Biochemist: Which surface of the target does this antibody cover?

Structural biologist: It covers a patch of helices and neighbouring loops on ribosome-binding factor A from Spirochaetota, where hydrophobic side chains lie among charged ones. All the structures are predictions, and every binding outcome is computed from them rather than measured.

Biochemist: The target sequence is: MSIREERIKKSIEKEVMNLIVNGSIKDPRVPNLLTITKVTLSKDKHYSHIYITLTGTEQAKELAVKGLNNAKGFIQLNLADKLQLRYTPKIEFRLDKFEDKAELVDELLKQISDELHNGAIKSDE

The starting antibody Fv is: VH: QVQLQQSGAELVKPGASVKLSCTPSGFTITESFMQWVKQRPEQGLEWIGRINTAAGTIKYDPKFQGKATITADTSSNTAYLQLSSLTSEDTAVYYCASSFVDKGADRFLHYWGQGTTVTVSS VL: DIEMTQSPSSLGVSVGEKVTMSCKSSQNLLDDFSDLNTLAWYQQKPGQSPKLLIYWASDRASGVPDRFTGTGSGTDFTLTISSVKAEDLAVYYCQQYYSWPLTFGAGTKLELK

Predicted complex (target, then binder):
Amino acid sequence: MSIREERIKKSIEKEVMNLIVNGSIKDPRVPNLLTITKVTLSKDKHYSHIYITLTGTEQAKELAVKGLNNAKGFIQLNLADKLQLRYTPKIEFRLDKFEDKAELVDELLKQISDELHNGAIKSDE
Amino acid sequence: QVQLQQSGAELVKPGASVKLSCTPSGFTITESFMQWVKQRPEQGLEWIGRINTAAGTIKYDPKFQGKATITADTSSNTAYLQLSSLTSEDTAVYYCASSFVDKGADRFLHYWGQGTTVTVSS
Amino acid sequence: DIEMTQSPSSLGVSVGEKVTMSCKSSQNLLDDFSDLNTLAWYQQKPGQSPKLLIYWASDRASGVPDRFTGTGSGTDFTLTISSVKAEDLAVYYCQQYYSWPLTFGAGTKLELK
């Protein structure tokens, strides 16, 4: 993984967090405070998934993801002037259930060991 | 369908200013870059600049700095190009165009308006 | 500024002929992060505004017939029309988007004879 790729992922994280914290995203489902846990870039570098978590009910988490994805055009336009790229990756927000769902991962691993699976849960990278 | 509706033709005197408008339908200006291109008769295309209304940023070709001012009004869903201190060199057709980030680029021109003719005559 | 040079300046062809036209840039247009060439082609028919044909040097825009093909890399690019139709009478412009400001070639005028 290149140093430039990691820098782009960090820039995406930084600028998205800035937009959330300063209230620039007007969708009421988006909270003032959340954590970006992971940013991915596809192999062709044209797609980015942004994984988030927050404290709250499962409904509040799902609404936050929907609100962020409703604003992804606005977010992408704000990213366009901040990234050192000649294009802006198409973004999608997803709920990160890894940190809050350690026990679910243990259940899935147990189920997978019983059934002979080809792979783990696959990220976009 | 996406359309970019530009304001009507302008006949103006040297030294005056003119403000051209561009109103898209089928999307809001906060969803795209709004760009401006000049075309003089029998000549090619010259990029003037663009506005990113979501970020509040503007880029110009240096040769148009001081000549052109790009603005936008999100409440009317309209982008503007103001040309100041007009001379005969400013006689041209002026196009607005839009670029969509979700199609993978912000630097080429997906949709074009019909153009506005500006004629500067003494 | 990146200069874009198109040749020929005009081209006379018959319906059904294969046409090629050249666009050369003063600098390499390959984006080394994405491995994509930052070049677009536009068609401008008489009395009309320009229309996007090709982006990333070879990707056809929506609704563009597959008789239009963009090829090339680096500094040398070609637009090919495999079998010219009467409706293809236009001026064709290339445009670089490697660096600011964006710049266009002077155009190649396609005339049907």

Numbering runs sequentially along each chain, and antibody residues are labelled heavy or light. How do the two fit together?

Structural biologist: The heavy chain lies against the target helix bearing Leu77 and Asp81. The light chain covers the loop containing target Arg86 and Tyr87 and reaches over to Arg4 and Ile8. This design is our initial reference, and each trial is compared with the best design so far.

Biochemist: The first trial changes heavy Ser32 to Phe and heavy Thr57 to His. What happens?

Structural biologist: Ser32 only grazes target Leu77, while Thr57 rests against target Asp81 and hydrogen-bonds to it. Predicted affinity holds about steady, so the reference stays. Phe32 remains peripheral, and His57 keeps the bond while also touching target Lys82. The substitutes seem to do much the same jobs.

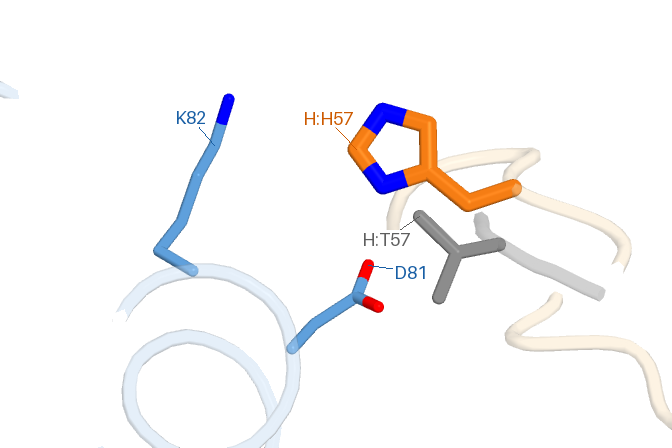
Heavy Thr57 to His beside target Asp81 and Lys82, with the old side chain gray, the new one orange and target residues blue. Each close-up shows one of several predicted models, with close polar atoms joined by dashes; a bond that most other predictions lack is treated as absent in the text.

Biochemist: What about light Asp31 to Asn with light Trp56 to Phe?

Structural biologist: Asp31 forms a salt bridge with target Arg86, and Trp56 lies against target Tyr87. Predicted affinity falls sharply. The antibody shifts, with Asn31 bonding to target Gln84 and Phe56 meeting Gln84, Leu85 and Arg86. Heavy Arg50 also loses its salt bridge to target Asp81. Removing the charge or shrinking the ring could each loosen the original arrangement.

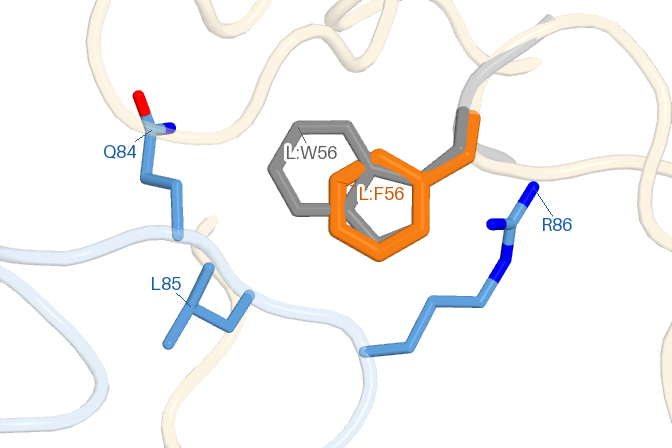
Light Trp56 to Phe near target Gln84, Leu85 and Arg86, with the old binder superimposed on the new pose.

Biochemist: And heavy Gly104 to Lys together with light Asp31 to Ser?

Structural biologist: Gly104, in the third heavy-chain binding loop, brushes target Tyr87, and Asp31 pairs with target Arg86. These changes are predicted to destabilize the complex severely. No reliable binding arrangement emerges, so there are no new contacts to read. The missing acid may matter, or lysine may not fit where glycine sits.

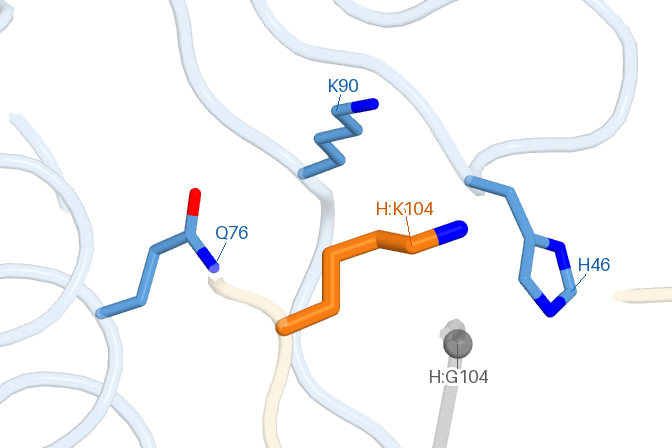
Heavy Gly104 to Lys, overlaid on the reference pose, with target His46, Gln76 and Lys90.

Biochemist: How does light Leu36 to Thr fare?

Structural biologist: Leu36 leans on target His46. The modelled interface is about as good as before, and the change is not kept. Thr36 maintains the contact and adds a hydrogen bond to His46. That bond may merely offset the lost hydrophobic surface and the cost of displacing water.

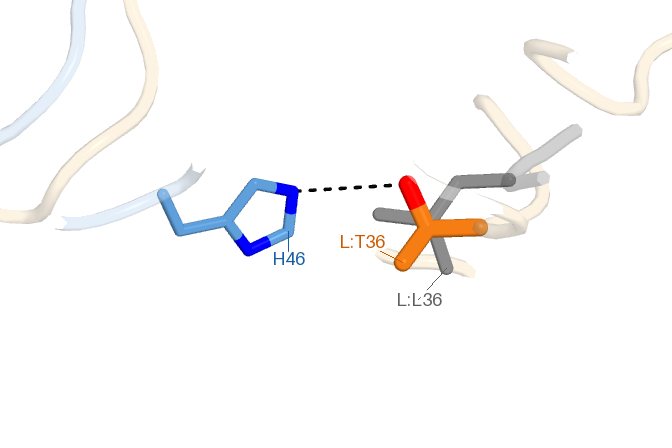
Light Leu36 to Thr next to target His46.

Biochemist: Suppose light Tyr98 changes to Phe.

Structural biologist: Tyr98 sits against target Arg86, with one hydrogen bond involving backbone and another besides. Predicted affinity rises, and this becomes the reference. Phe98 retains the packing and the backbone bond but loses the other one. The ring appears to be the useful part and the hydroxyl dispensable, though the contacts do not fully explain the gain.

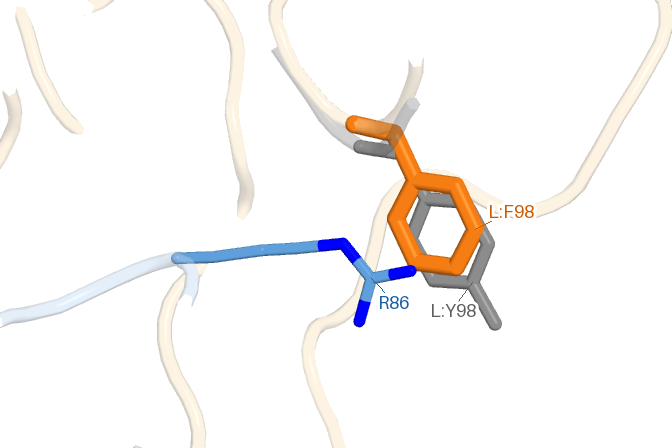
Light Tyr98 to Phe alongside target Arg86.

Biochemist: What comes of heavy Ser32 to Ile plus heavy Gly104 to Asn?

Structural biologist: Ser32 hardly reaches target Leu77, and in this reference Gly104 makes a backbone-to-backbone hydrogen bond with target Thr88. Predicted affinity decreases steeply, and the antibody has no dependable placement. Position 32 has already accepted phenylalanine, so I suspect the loss of glycine, whose small size and flexibility may allow that close approach. Branched isoleucine could still contribute.

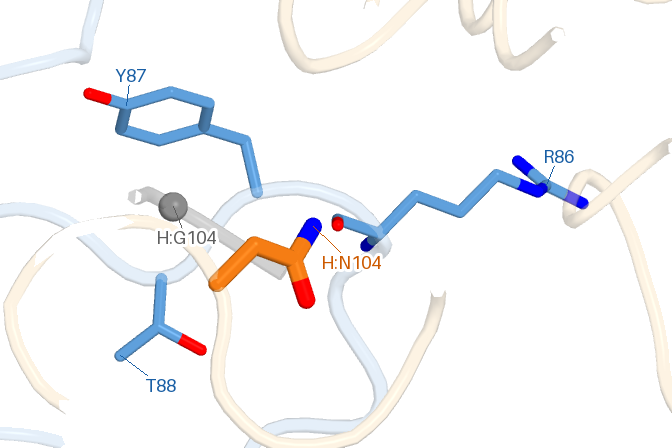
Heavy Gly104 to Asn, overlaid on the reference pose, with target Arg86, Tyr87 and Thr88.

Biochemist: Now take heavy Thr30 to Ser and heavy Val101 to Leu.

Structural biologist: Thr30 skims target Leu77, while Val101 nestles against target Gln76 and Leu77. The modelled interface improves, and both changes pass into the reference. Ser30 stays marginal, but Leu101 also reaches target Ala80 and Thr88. The longer side chain plausibly fills the space between helix and loop better, although this trial cannot divide the credit.

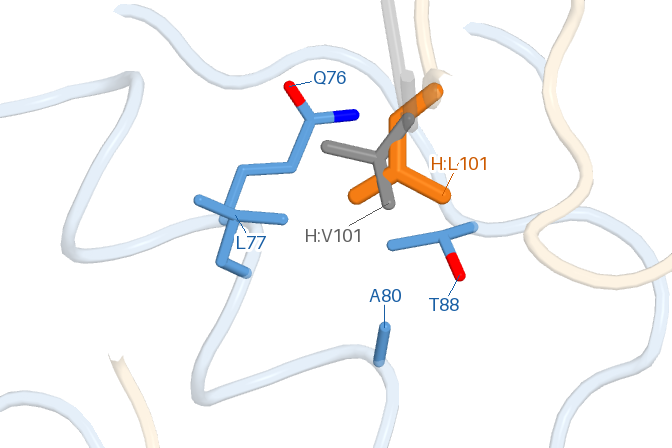
Heavy Val101 to Leu among target Gln76, Leu77, Ala80 and Thr88.

Biochemist: What if light Asp31 becomes Tyr and light Phe98 becomes Trp?

Structural biologist: Both touch target Arg86, the aspartate through its salt bridge and the phenylalanine through packing and a backbone bond. The modelled interface deteriorates badly. Trp98 preserves its predecessor's contacts, and Tyr31 lies against target Arg86 and Tyr87, but the salt bridge is gone. Three different replacements of Asp31 now accompany large predicted losses, which points to its charge, though each comes with a second change.

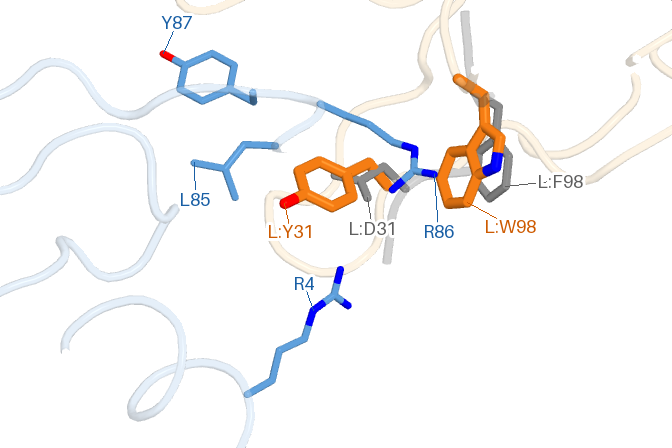
Light Asp31 to Tyr and light Phe98 to Trp, with target Arg4, Leu85, Arg86 and Tyr87.

Biochemist: How about heavy Asp106 to Gly?

Structural biologist: Asp106 sits near target Asp81, placing two negative charges close together. Predicted affinity is essentially unchanged, and the reference stands. Gly106 makes no consistent contact with the target. Perhaps the repulsion is mild, or relieving it is offset by a floppier loop.

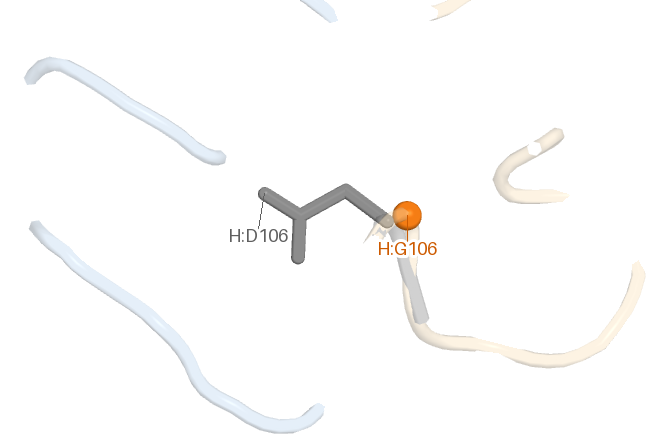
Heavy Asp106 to Gly, with no target residue near enough to be drawn.

Biochemist: And heavy Asp102 to Asn?

Structural biologist: Asp102 is linked to target Lys90 by a backbone hydrogen bond. The change is predicted to destabilize the complex strongly. Asn102 keeps that bond, so the contacts offer little explanation. Since the two side chains are similar in shape, the negative charge may be helping, by attracting the lysine or supporting the loop's conformation.

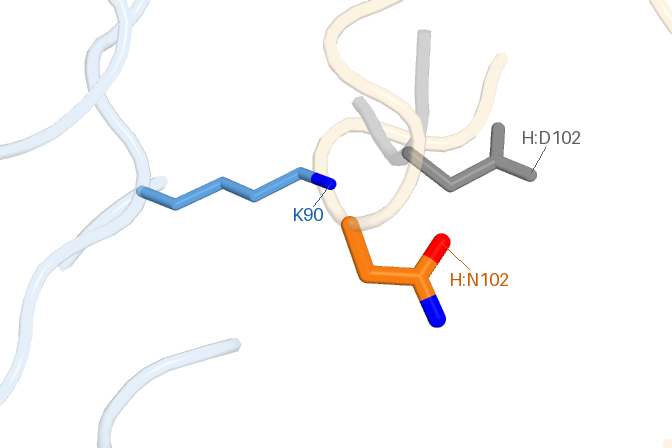
Heavy Asp102 to Asn beside target Lys90.

Biochemist: What follows from returning heavy Leu101 to Val and light Phe98 to Tyr?

Structural biologist: Leu101 touches target Gln76, Leu77, Ala80 and Thr88, and Phe98 lies along target Arg86. Predicted affinity decreases. Val101 no longer reaches Ala80, and Tyr98 does not recover its extra hydrogen bond. Heavy Ser30 is still present, so the leucine and phenylalanine seem to help as a pair, though their shares remain unresolved.

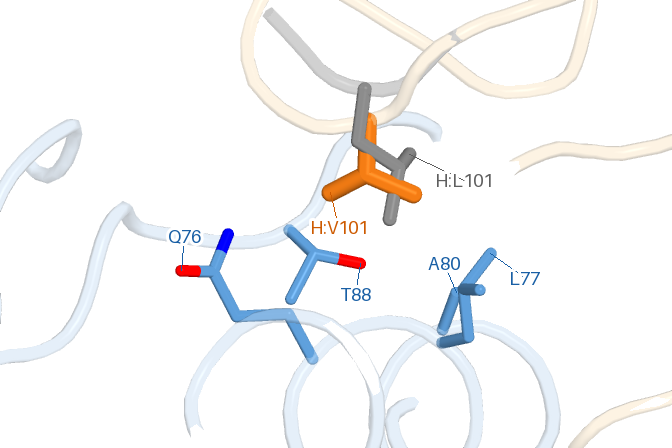
Heavy Leu101 to Val with target Gln76, Leu77, Ala80 and Thr88.

Biochemist: And changing heavy Leu101 to Arg?

Structural biologist: Here leucine bridges the target helix and Thr88. Predicted affinity falls a long way. Arg101 holds on to target Gln76 alone, and neighbouring heavy Asp102 loses its bond to target Lys90. This spot apparently suits a compact hydrophobic group far better than a long, charged one.

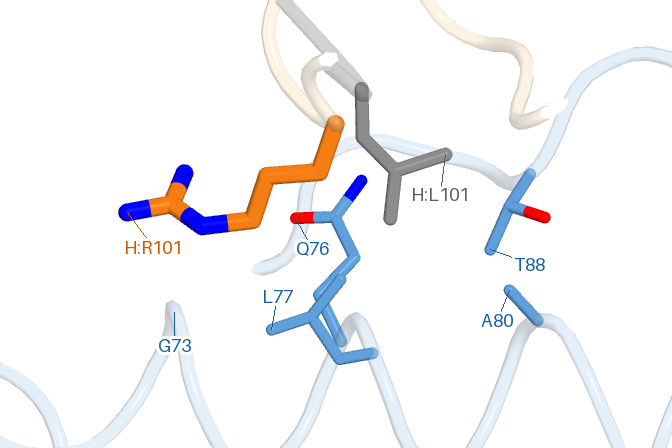
Heavy Leu101 to Arg with target Gly73, Gln76, Leu77, Ala80 and Thr88.

Biochemist: What about heavy Lys103 to Arg with light Phe33 to Leu?

Structural biologist: Lys103 has only glancing contact with target Tyr87, whereas Phe33 sits among target Arg4, Ile8, Lys45 and Leu85. The modelled interface deteriorates greatly, and the antibody moves. Arg103 bonds to the backbone of target His46 and touches Lys90, while Leu33 meets target Arg7, Ile8, Leu83 and Leu85. Heavy Leu101 comes off the helix. Either the lost ring or arginine's new attachments could drive that displacement.

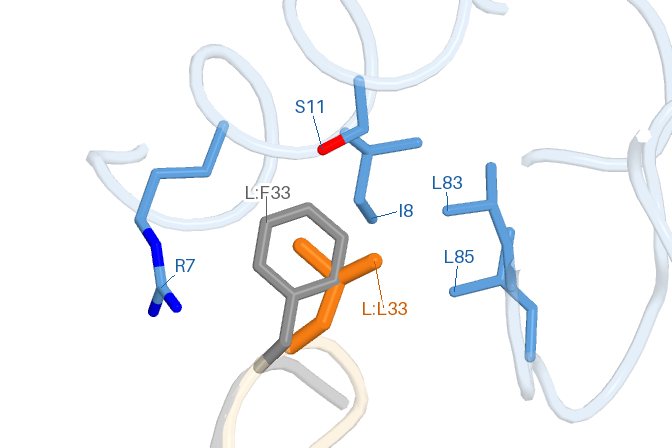
Light Phe33 to Leu near target Arg7, Ile8, Ser11, Leu83 and Leu85, with the old binder superimposed on the new pose.

Biochemist: How do heavy Phe33 to Met and heavy Ala54 to Lys turn out?

Structural biologist: Heavy Phe33 presses on target Leu77, and Ala54 on target Phe74 and Leu77. There is a large decrease in predicted affinity. Met33 only brushes target Leu77 and Asp81, while Lys54 keeps alanine's partners but brings a charge to a hydrophobic patch. Weaker packing, the misplaced charge or both could be responsible.

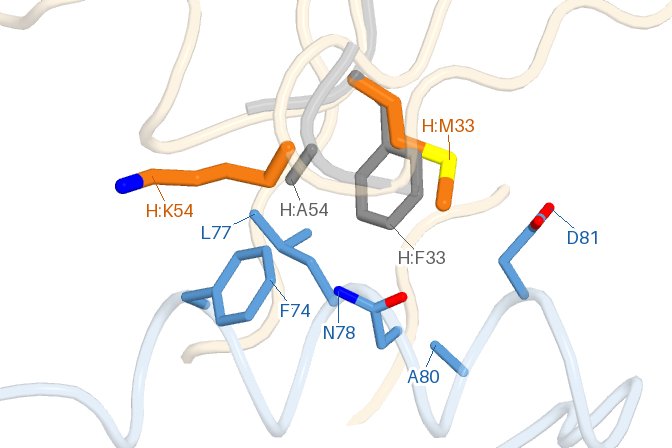
Heavy Ala54 to Lys and heavy Phe33 to Met, with target Phe74, Leu77, Asn78, Ala80 and Asp81.

Biochemist: Which design comes out best overall?

Structural biologist: The one carrying light Tyr98 to Phe, heavy Thr30 to Ser and heavy Val101 to Leu. Its predicted affinity is far above the starting design's, and its interface is modelled with confidence.

Its sequence is: VH: QVQLQQSGAELVKPGASVKLSCTPSGFTISESFMQWVKQRPEQGLEWIGRINTAAGTIKYDPKFQGKATITADTSSNTAYLQLSSLTSEDTAVYYCASSFLDKGADRFLHYWGQGTTVTVSS VL: DIEMTQSPSSLGVSVGEKVTMSCKSSQNLLDDFSDLNTLAWYQQKPGQSPKLLIYWASDRASGVPDRFTGTGSGTDFTLTISSVKAEDLAVYYCQQYFSWPLTFGAGTKLELK

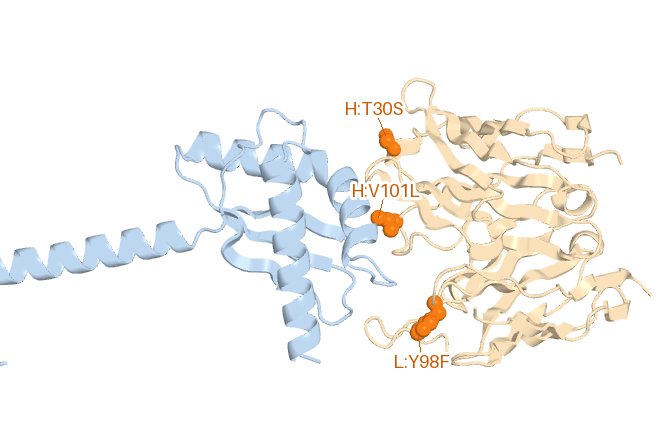
The whole final complex, with the target pale blue, the antibody pale orange and side chains that differ from the start as orange spheres.

Biochemist: So what does this target want from a binder?

Structural biologist: The predictions favor hydrophobic cover around target Phe74, Leu77 and Ala80, supplied by heavy Phe33, Ala54 and especially Leu101. Target Asp81 meets a positive charge at heavy Arg50 and hydrogen bonds from heavy Asn52 and residue 57. Around target Arg86, they favor an acid at light 31 and phenylalanine at light 98. The best design also keeps the rings of light Phe33, near target Ile8, and light Trp56, on target Tyr87, along with heavy Asp102 by target Lys90 and heavy Gly104 by target Thr88.

The predictions argue most directly against arginine at heavy 101 and against neutralizing heavy Asp102. The paired changes also caution against removing the light Asp31 charge, enlarging heavy Gly104 or replacing those aromatic rings. Heavy 57, heavy 106 and light 36 tolerate the substitutes tried, but an added hydrogen bond or a removed repulsion there brings no clear predicted gain.